The target is a MarR family winged helix-turn-helix transcriptional regulator from an unclassified Devosia; the sequence shown may be one domain of it. Proteins of this family typically bind DNA and control transcription.

Target sequence: MKRAPEPLAEDLKPLSMADIAPRSFLVVAVAKQFRRAFEMHAKRHDLTLPQWRVLAQLAASGGLTQATLSSLVETDPMTVSGVLDRLETRGLVVRTADANDSRAKIASAAPSALKLIEELKVLAVSVSEDAFAGVSESERTLLVSALTKVSQNLSGHLARREDQ

The site poses a mixed chemical problem. Much of it is polar, with T65, T68, S71, T148 and S151 offering hydroxyl groups and Q57 and Q152 offering amides. Among these lie small apolar patches at A60, L64, L72 and V73, and the charged residues R53, E74, K121 and K149. A binder must cover the apolar patches without leaving the polar and charged groups unsatisfied.

The binder is a 68-residue minibinder, and it meets the target mainly through helices 2 and 3.

Starting binder sequence: SREETYQGLKNYPELSPEERAQNLLKGIKIAEKDDPEFAEQARIVAQFGDAKQLAALAEKLVAWFDSQ

The predicted pose of the binder on its target:
Amino acid sequence: MKRAPEPLAEDLKPLSMADIAPRSFLVVAVAKQFRRAFEMHAKRHDLTLPQWRVLAQLAASGGLTQATLSSLVETDPMTVSGVLDRLETRGLVVRTADANDSRAKIASAAPSALKLIEELKVLAVSVSEDAFAGVSESERTLLVSALTKVSQNLSGHLARREDQ
Amino acid sequence: SREETYQGLKNYPELSPEERAQNLLKGIKIAEKDDPEFAEQARIVAQFGDAKQLAALAEKLVAWFDSQ
Repeated sequence: MKRAPEPLAEDLKPLSMADIAPRSFLVVAVAKQFRRAFEMHAKRHDLTLPQWRVLAQLAASGGLTQATLSSLVETDPMTVSGVLDRLETRGLVVRTADANDSRAKIASAAPSALKLIEELKVLAVSVSEDAFAGVSESERTLLVSALTKVSQNLSGHLARREDQ
Repeated sequence: SREETYQGLKNYPELSPEERAQNLLKGIKIAEKDDPEFAEQARIVAQFGDAKQLAALAEKLVAWFDSQ
């Protein structure tokens, strides 16, 4: 049984529970805590997290086809279609014909959604600020680098399994 | 095409929303082949960034193309 090489020097001082709880469990737990925090705020506005995500993307990008929206949010077209249906029913999204292709629809945030979108943006910033309180800039930089590599490794792992 | 994507990214502010998004997605896909770490970070920005962050992403993609 072999272990990874000793950690980098910048980690010499902090005590860690990593040898008791595998790093993947900690990542999963933190991700669930973020999701719960965002869901709690979304619920105050009668939104699901997917509905919030789609509204935020439309606010950032402007009007998009469903296919492009699905690619940006990395969510299957059926799920995005259902989210857009519910948002449109609530008057938060409008769909119009694409000027360049009348068979395609452009989804846009409705004017009535703009205040809600801004409120949700402030809430998202607040969650992030609270979560990272006491995390130094150097720790944040290392975290981004490490999690980017982990994400890339997992993407490769998943791609190989899907080919099975 | 690769050249069309590069020119679109250079002209990003003048594009429609759909054209902007398509050029970001295509630029990221092109970068993925040669620089997967850069492309993964770009993909995160495309997925979660606001309008200013998306415009900054387009500039970073142009810089990446220029470095090739």

In the starting model, binder E18 hydrogen-bonded to T65 and T68, L25 covered S71 and L72, E40 reached T148 and S151, and Q47 lay against V73 and E74. All structures and binding outcomes described here were computed, not measured in a laboratory.

## Variant 1: E18L/L25E/F48R

These mutations changed helices 2 and 3. In the starting design, E18 hydrogen-bonded to T65 and T68, L25 packed against S71 and L72, and F48 lay on R53. Note on E18L/L25E/F48R: predicted binding went down, by a large margin. The model gave no reliable placement for the new side chains. One likely problem was F48R, which would set a positive charge near the target's own R53, although the three mutations cannot be separated. The starting design remained the current lead.

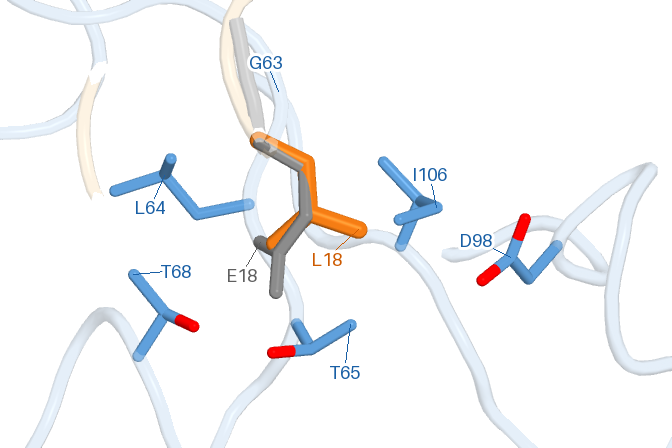
E18L laid onto the earlier design's pose, with the old side chain gray, the new one orange and target residues including G63, L64, T65 and T68 blue. Throughout, dashed lines are the polar contacts of just the one model drawn; some don't hold up in repeat predictions, and the text doesn't count them.

## Variant 2: E18D/L25F/Q41M/Q47L

E18 and L25 had the contacts just described. On helix 3, Q41 touched T148, and Q47 packed on V73 and E74. For binding to the target, E18D/L25F/Q41M/Q47L was predicted to be strongly detrimental. No dependable interface emerged. Q47L replaced a polar amide with an apolar side chain beside charged E74, a plausible cost, but the result does not show which mutation mattered. The lead was unchanged.

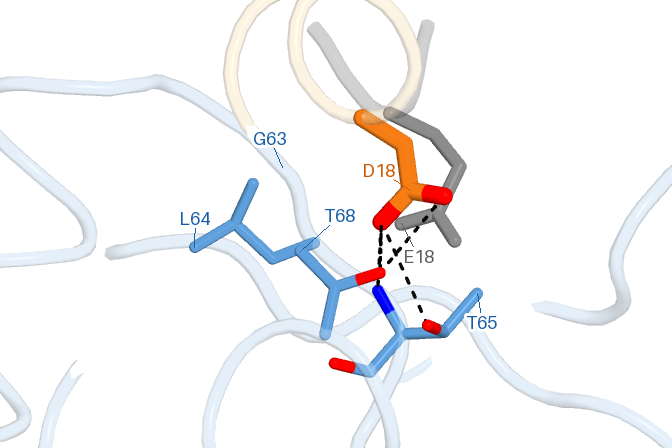
E18D near target residues G63, L64, T65 and T68.

## Variant 3: E18S/E37F/A46P

Here E18 was shortened to serine. On helix 3, E37 had only brushed S145, T148, K149 and Q152, while A46 had lightly met Q57 and L72. Here is the call for E18S/E37F/A46P: predicted binding was far down. The chain could not be placed with confidence. Proline commonly disrupts helices, so A46P may have disturbed helix 3, though E18S also removed an acid facing T65 and T68. The starting design stayed in the lead.

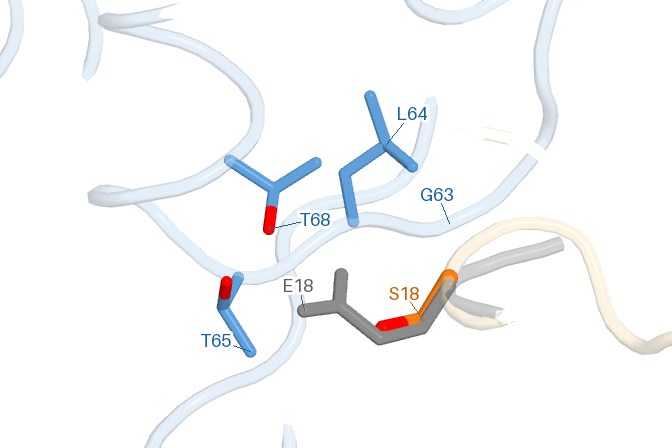
E18S laid onto the earlier design's pose, near target residues G63, L64, T65 and T68.

## Variant 4: E32K/A42S/Q47W

Neither E32 on helix 2 nor A42 on helix 3 had a steady target contact, whereas Q47 packed on V73 and E74. E32K/A42S/Q47W was predicted to render the binder more potent at binding the target than the current lead. W47 now packed on R53, V73 and E74; its backbone hydrogen-bonded to R53, and its side chain to the backbone of V73. F48 lost its packing on R53. The larger aromatic surface of tryptophan may have helped, but the mutations were not tested apart. All three were carried forward in the new lead.

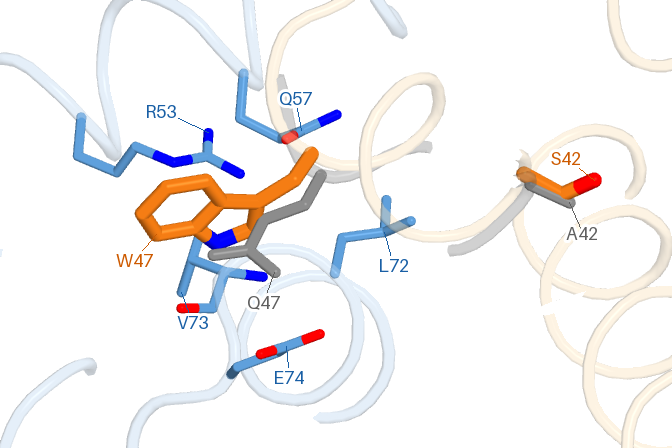
Q47W and A42S near target residues R53, Q57, L72, V73 and E74.

## Variant 5: E18D/D34Y/W47Q/K52E

E18 still hydrogen-bonded to T65 and T68, and W47 held the contacts just gained. D34 on helix 2 and K52 on helix 4 had no steady target contact. With E18D/D34Y/W47Q/K52E, predicted binding improved again. D18 kept the hydrogen bonds to T65 and T68 and also packed on L64. The Q47 side chain hydrogen-bonded to E74 and to the backbone of L72, while its own backbone kept the bond to R53. P17 reached G63, A21 packed on L72, and F48 returned to R53. The shorter acid evidently could still serve the threonines, but credit cannot be assigned to one mutation. This variant became the current lead, retaining E32K and A42S.

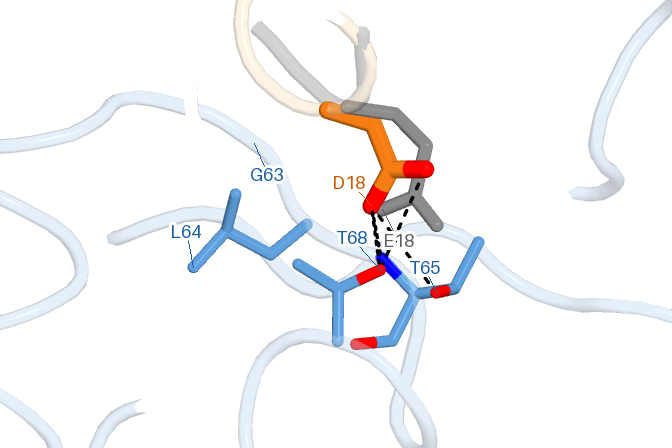
E18D near target residues G63, L64, T65 and T68.

## Variant 6: Q22S/Q47W/L54R

Q22 on helix 2 only grazed T68. Q47 held its hydrogen-bonding network around R53, L72 and E74, and L54 on helix 4 packed on A60. With Q22S/Q47W/L54R, the binder was predicted to bind the target much less tightly. W47 packed on R53, L72, V73 and E74, with a backbone hydrogen bond to Q57, and R54 hydrogen-bonded to Q57 and S61. Yet A21 lost L72, A46 lost its backbone hydrogen bond to Q57, and F48 lost R53. These losses may have outweighed the new contacts. The lead stood.

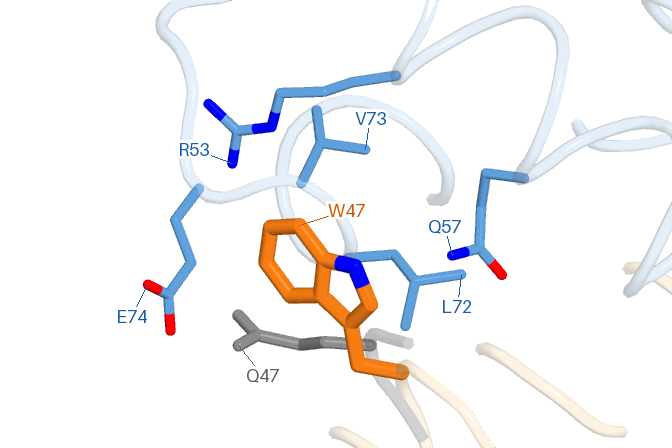
Q47W near target residues R53, Q57, L72, V73 and E74.

## Variant 7: P13E/Q22R/Q41R/A51K

P13 on helix 1 had no steady target contact, Q22 grazed T68, Q41 packed on T148, and A51 on helix 4 lightly met A60. Note on P13E/Q22R/Q41R/A51K: predicted binding stayed about where it was. R22 now packed on T68, but R41 made only slight contact with T148, and P17 no longer reached G63. K51 still brushed A60. Small gains and losses may have cancelled. With no clear advantage, the variant was not carried forward.

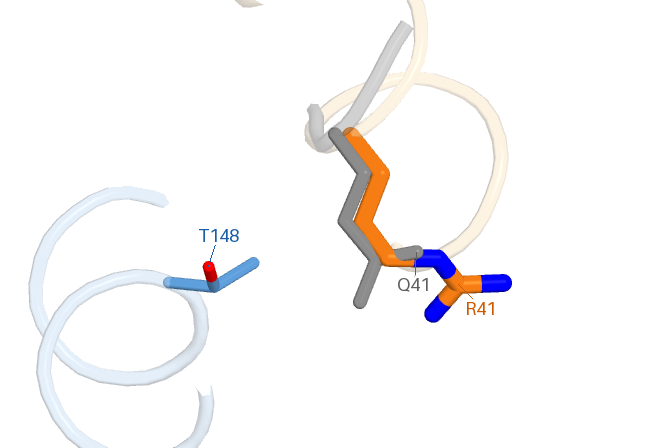
Q41R near target residue T148.

## Variant 8: P36I/E40A/R43V/G49F

On helix 3, P36 packed on Q152, E40 packed on T148 and S151 and hydrogen-bonded to S151, and R43 formed a salt bridge with E74. G49, in a loop, grazed A60. For binding to the target, P36I/E40A/R43V/G49F was predicted to be severely detrimental. The new side chains had no trustworthy placement. A likely contributor was the loss of charge: valine cannot make R43's salt bridge, nor can alanine supply E40's acid. The lead did not change.

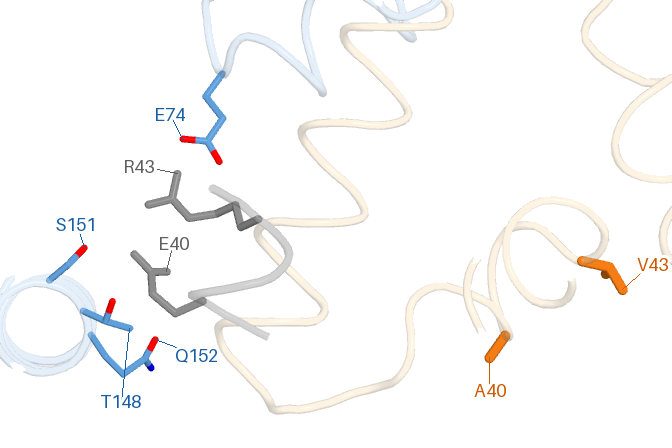
E40A and R43V laid onto the earlier design's pose, near target residues E74, T148, S151 and Q152.

## Variant 9: D18W/E40I/Q41N/Q47W

D18 hydrogen-bonded to T65 and T68, E40 to S151, and Q47 to E74 and the L72 backbone; Q41 packed on T148. Here is the call for D18W/E40I/Q41N/Q47W: predicted binding was sharply down. No convincing bound arrangement was found. D18W and E40I replaced acids with large, mostly apolar side chains where the target presents hydroxyls, a plausible mismatch. The current lead was kept.

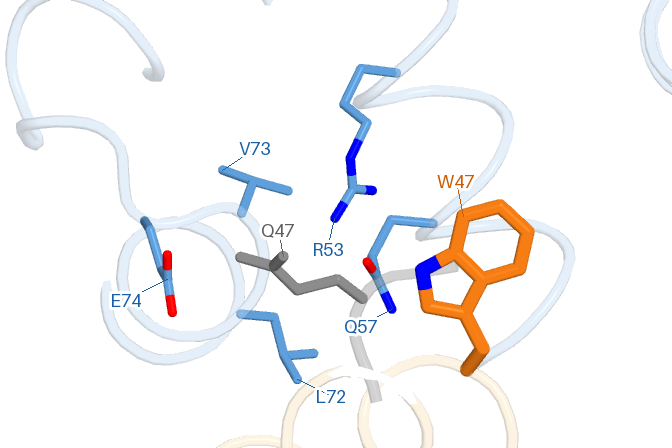
Q47W laid onto the earlier design's pose, near target residues R53, Q57, L72, V73 and E74.

## Variant 10: A21V/L25F/E37V/Q47D

A21 packed on L72, L25 on S71 and L72, and E37 brushed T148 and K149. Q47 held its bonds to R53, L72 and E74. A21V/L25F/E37V/Q47D was predicted to render the binder far less potent than the current lead. V21 packed on L64, T68 and L72, and V37 on T148 and Q152, but F25 kept only L72. D47 formed a salt bridge with R53 in place of Q47's former contacts. The backbone bond from A46 to Q57 and the packing of F48 on R53 also disappeared. An acid at position 47 probably suits nearby E74 poorly. The lead was retained.

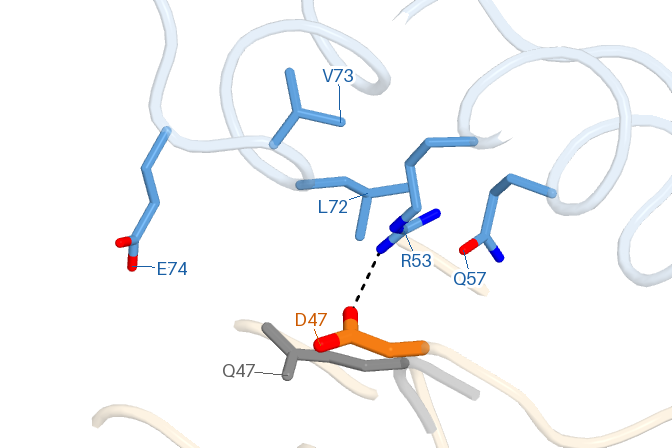
Q47D near target residues R53, Q57, L72, V73 and E74.

## Variant 11: L25S/E40Y/Q47W/D50M

L25 covered S71 and L72, E40 engaged T148 and S151, and Q47 bonded around R53, L72 and E74. D50, in a loop, lightly touched A60 and K121. With L25S/E40Y/Q47W/D50M, predicted binding weakened greatly. The model offered no firm interface to interpret. Serine is too small and polar to replace leucine's apolar cover over L72, which may explain part of the loss. The lead remained in place.

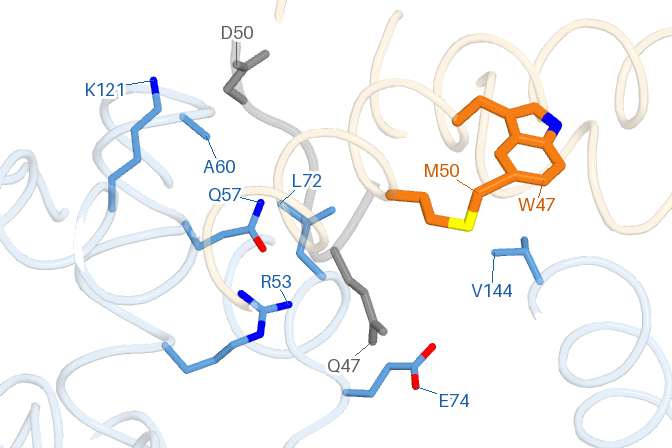
Q47W and D50M laid onto the earlier design's pose, near target residues including R53, Q57, A60, E74 and K121.

## Variant 12: P17H/P36H/A46T/A51I

P17 on helix 2 packed on G62 and G63, and P36 on Q152. The backbone of A46 hydrogen-bonded to Q57, while A51 grazed A60. With P17H/P36H/A46T/A51I, the binder was predicted to bind the target much less tightly. The new residues could not be positioned reliably, so the contacts do not reveal which change was responsible. The lead was unaltered.

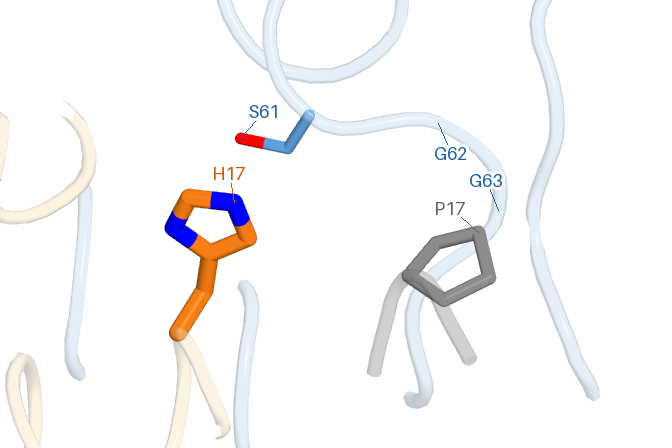
P17H laid onto the earlier design's pose, near target residues S61, G62 and G63.

## Variant 13: A21L/E37M/A46N/L54T

A21 packed on L72, E37 brushed T148 and K149, the A46 backbone bonded to Q57, and L54 packed on A60. Note on A21L/E37M/A46N/L54T: predicted binding went down by a wide margin. Again the interface was not resolved with confidence. L54T exchanged an apolar side chain for a smaller, polar one opposite A60, a possible cost among several. The lead was not replaced.

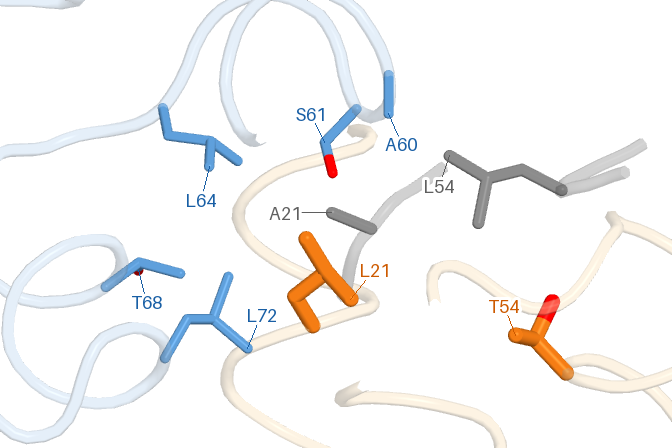
A21L and L54T near target residues A60, S61, L64, T68 and L72.

## Variant 14: P36E/I44F/G49L

P36 packed on Q152, I44 on helix 3 had no steady target contact, and G49 grazed A60. For binding to the target, P36E/I44F/G49L was predicted to be highly detrimental. E36 left Q152 and only skimmed A159, F44 remained without a steady partner, and L49 still grazed A60. R43 gained a hydrogen bond to the S71 backbone, and Q47 gained one to R53. However, E40 lost its packing on T148 and its hydrogen bond to S151, and A46 lost its backbone bond to Q57. The loosened contacts of E40 offer a plausible reason. The lead persisted.

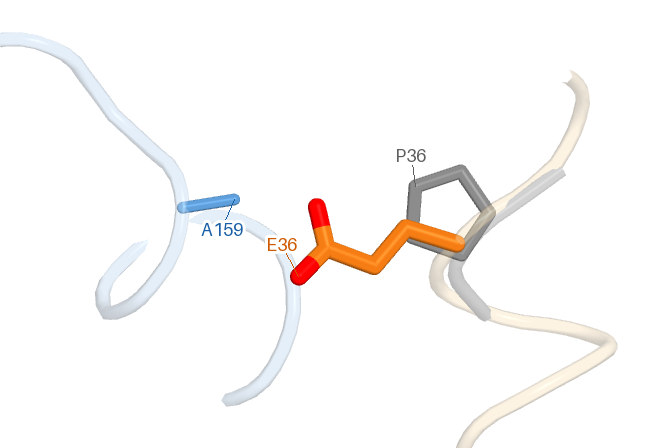
P36E near target residue A159, with the old binder laid onto the new pose.

## Variant 15: P36V/Q41F/I44K/A46I

P36 packed on Q152, Q41 on T148, and the A46 backbone bonded to Q57; I44 had no steady target contact. Here is the call for P36V/Q41F/I44K/A46I: predicted binding was far down. The binder shifted on the target. V36, F41 and K44 had no steady contact, while I46 packed on L72 in place of the backbone bond to Q57. Q22 gained packing on T68, but P17 lost G63, E40 lost T148, and Q47 lost its backbone bond to R53. The bulk of I46 may have contributed to the shift. The lead was preserved.

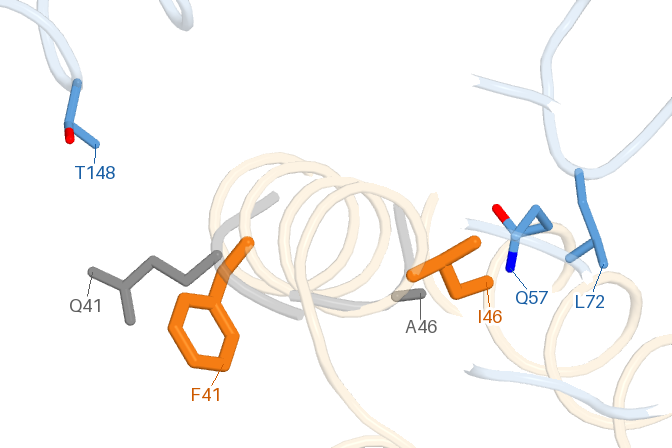
A46I and Q41F near target residues Q57, L72 and T148.

## Variant 16: A46V/A51K/E52S

The A46 backbone bonded to Q57, A51 lightly met A60, and E52 on helix 4 had no steady target contact. A46V/A51K/E52S was predicted to render the binder less potent than the current lead, a plain loss rather than a drastic one. V46 kept the backbone bond and added packing on L72, but Q47 lost its side-chain bond to the L72 backbone. K51 still grazed A60, and S52 touched nothing steadily. Because A51K had also appeared in the near-neutral Variant 7, the added bulk of A46V is the likelier cause, though not a proven one. The lead held.

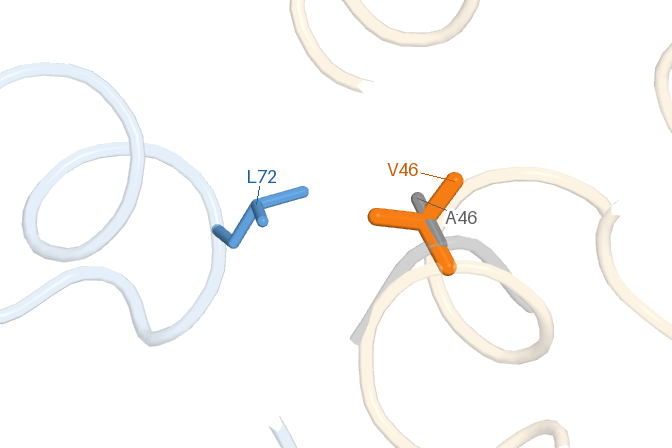
A46V near target residue L72.

## Variant 17: L25K/P36V/E37D/A51Q

L25 packed on S71 and L72, P36 on Q152, E37 brushed T148 and K149, and A51 grazed A60. With L25K/P36V/E37D/A51Q, predicted binding weakened severely. No secure placement was obtained. L25K would put a charge where an apolar side chain had covered L72, a likely but unisolated fault. The lead was not displaced.

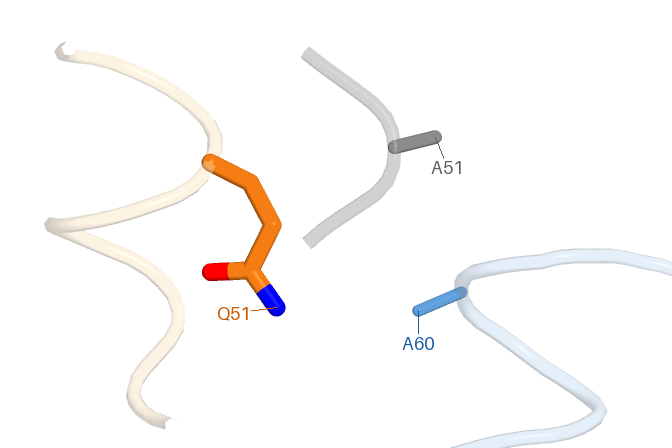
A51Q laid onto the earlier design's pose, near target residue A60.

## The best design and what the site wants

The overall best was Variant 5, predicted to bind far better than the starting design. It differs from the start by E18D, E32K, D34Y, A42S and K52E; position 47 returned to glutamine.

Final binder sequence: SREETYQGLKNYPELSPDERAQNLLKGIKIAKKYDPEFAEQSRIVAQFGDAEQLAALAEKLVAWFDSQ

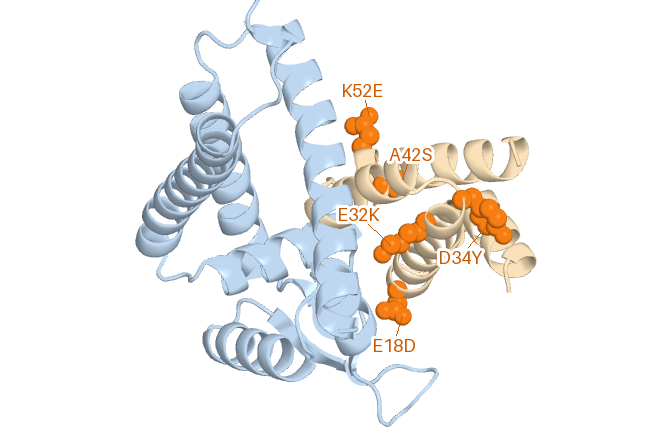
The whole final complex, with the target pale blue, the binder pale orange and the side chains that differ from the start shown as orange spheres.

The predictions favor a short acid at position 18, where D18 bonds to T65 and T68. Leucine, serine and tryptophan there all appeared in failed combinations, but so, once, did aspartate, so the acid alone is not sufficient. Position 25 favors leucine against S71 and L72: charged, small polar and phenylalanine replacements all accompanied large predicted losses. Alanine at 21 and leucine at 54 supply further apolar contact with L72 and A60.

On helix 3, E40 suits T148 and S151, and R43 pairs its positive charge with E74. Q47 can serve both E74 and the L72 backbone. Tryptophan at 47 accompanied one predicted gain but later fell in poor combinations, so its value seems to depend on context. A46 favors a small residue that keeps its backbone bond to Q57, and P36 is best left against Q152, since every replacement tried there came with a large predicted loss. At the edges, Q22, Q41 and A51 tolerated positive charge together in one near-neutral variant.

What to avoid, on this evidence, is charge over L72, loss of the acids facing the target's hydroxyls, and extra bulk at position 46. Most of these mutations were tested in groups, so these are predicted preferences that single mutations and binding experiments would need to confirm.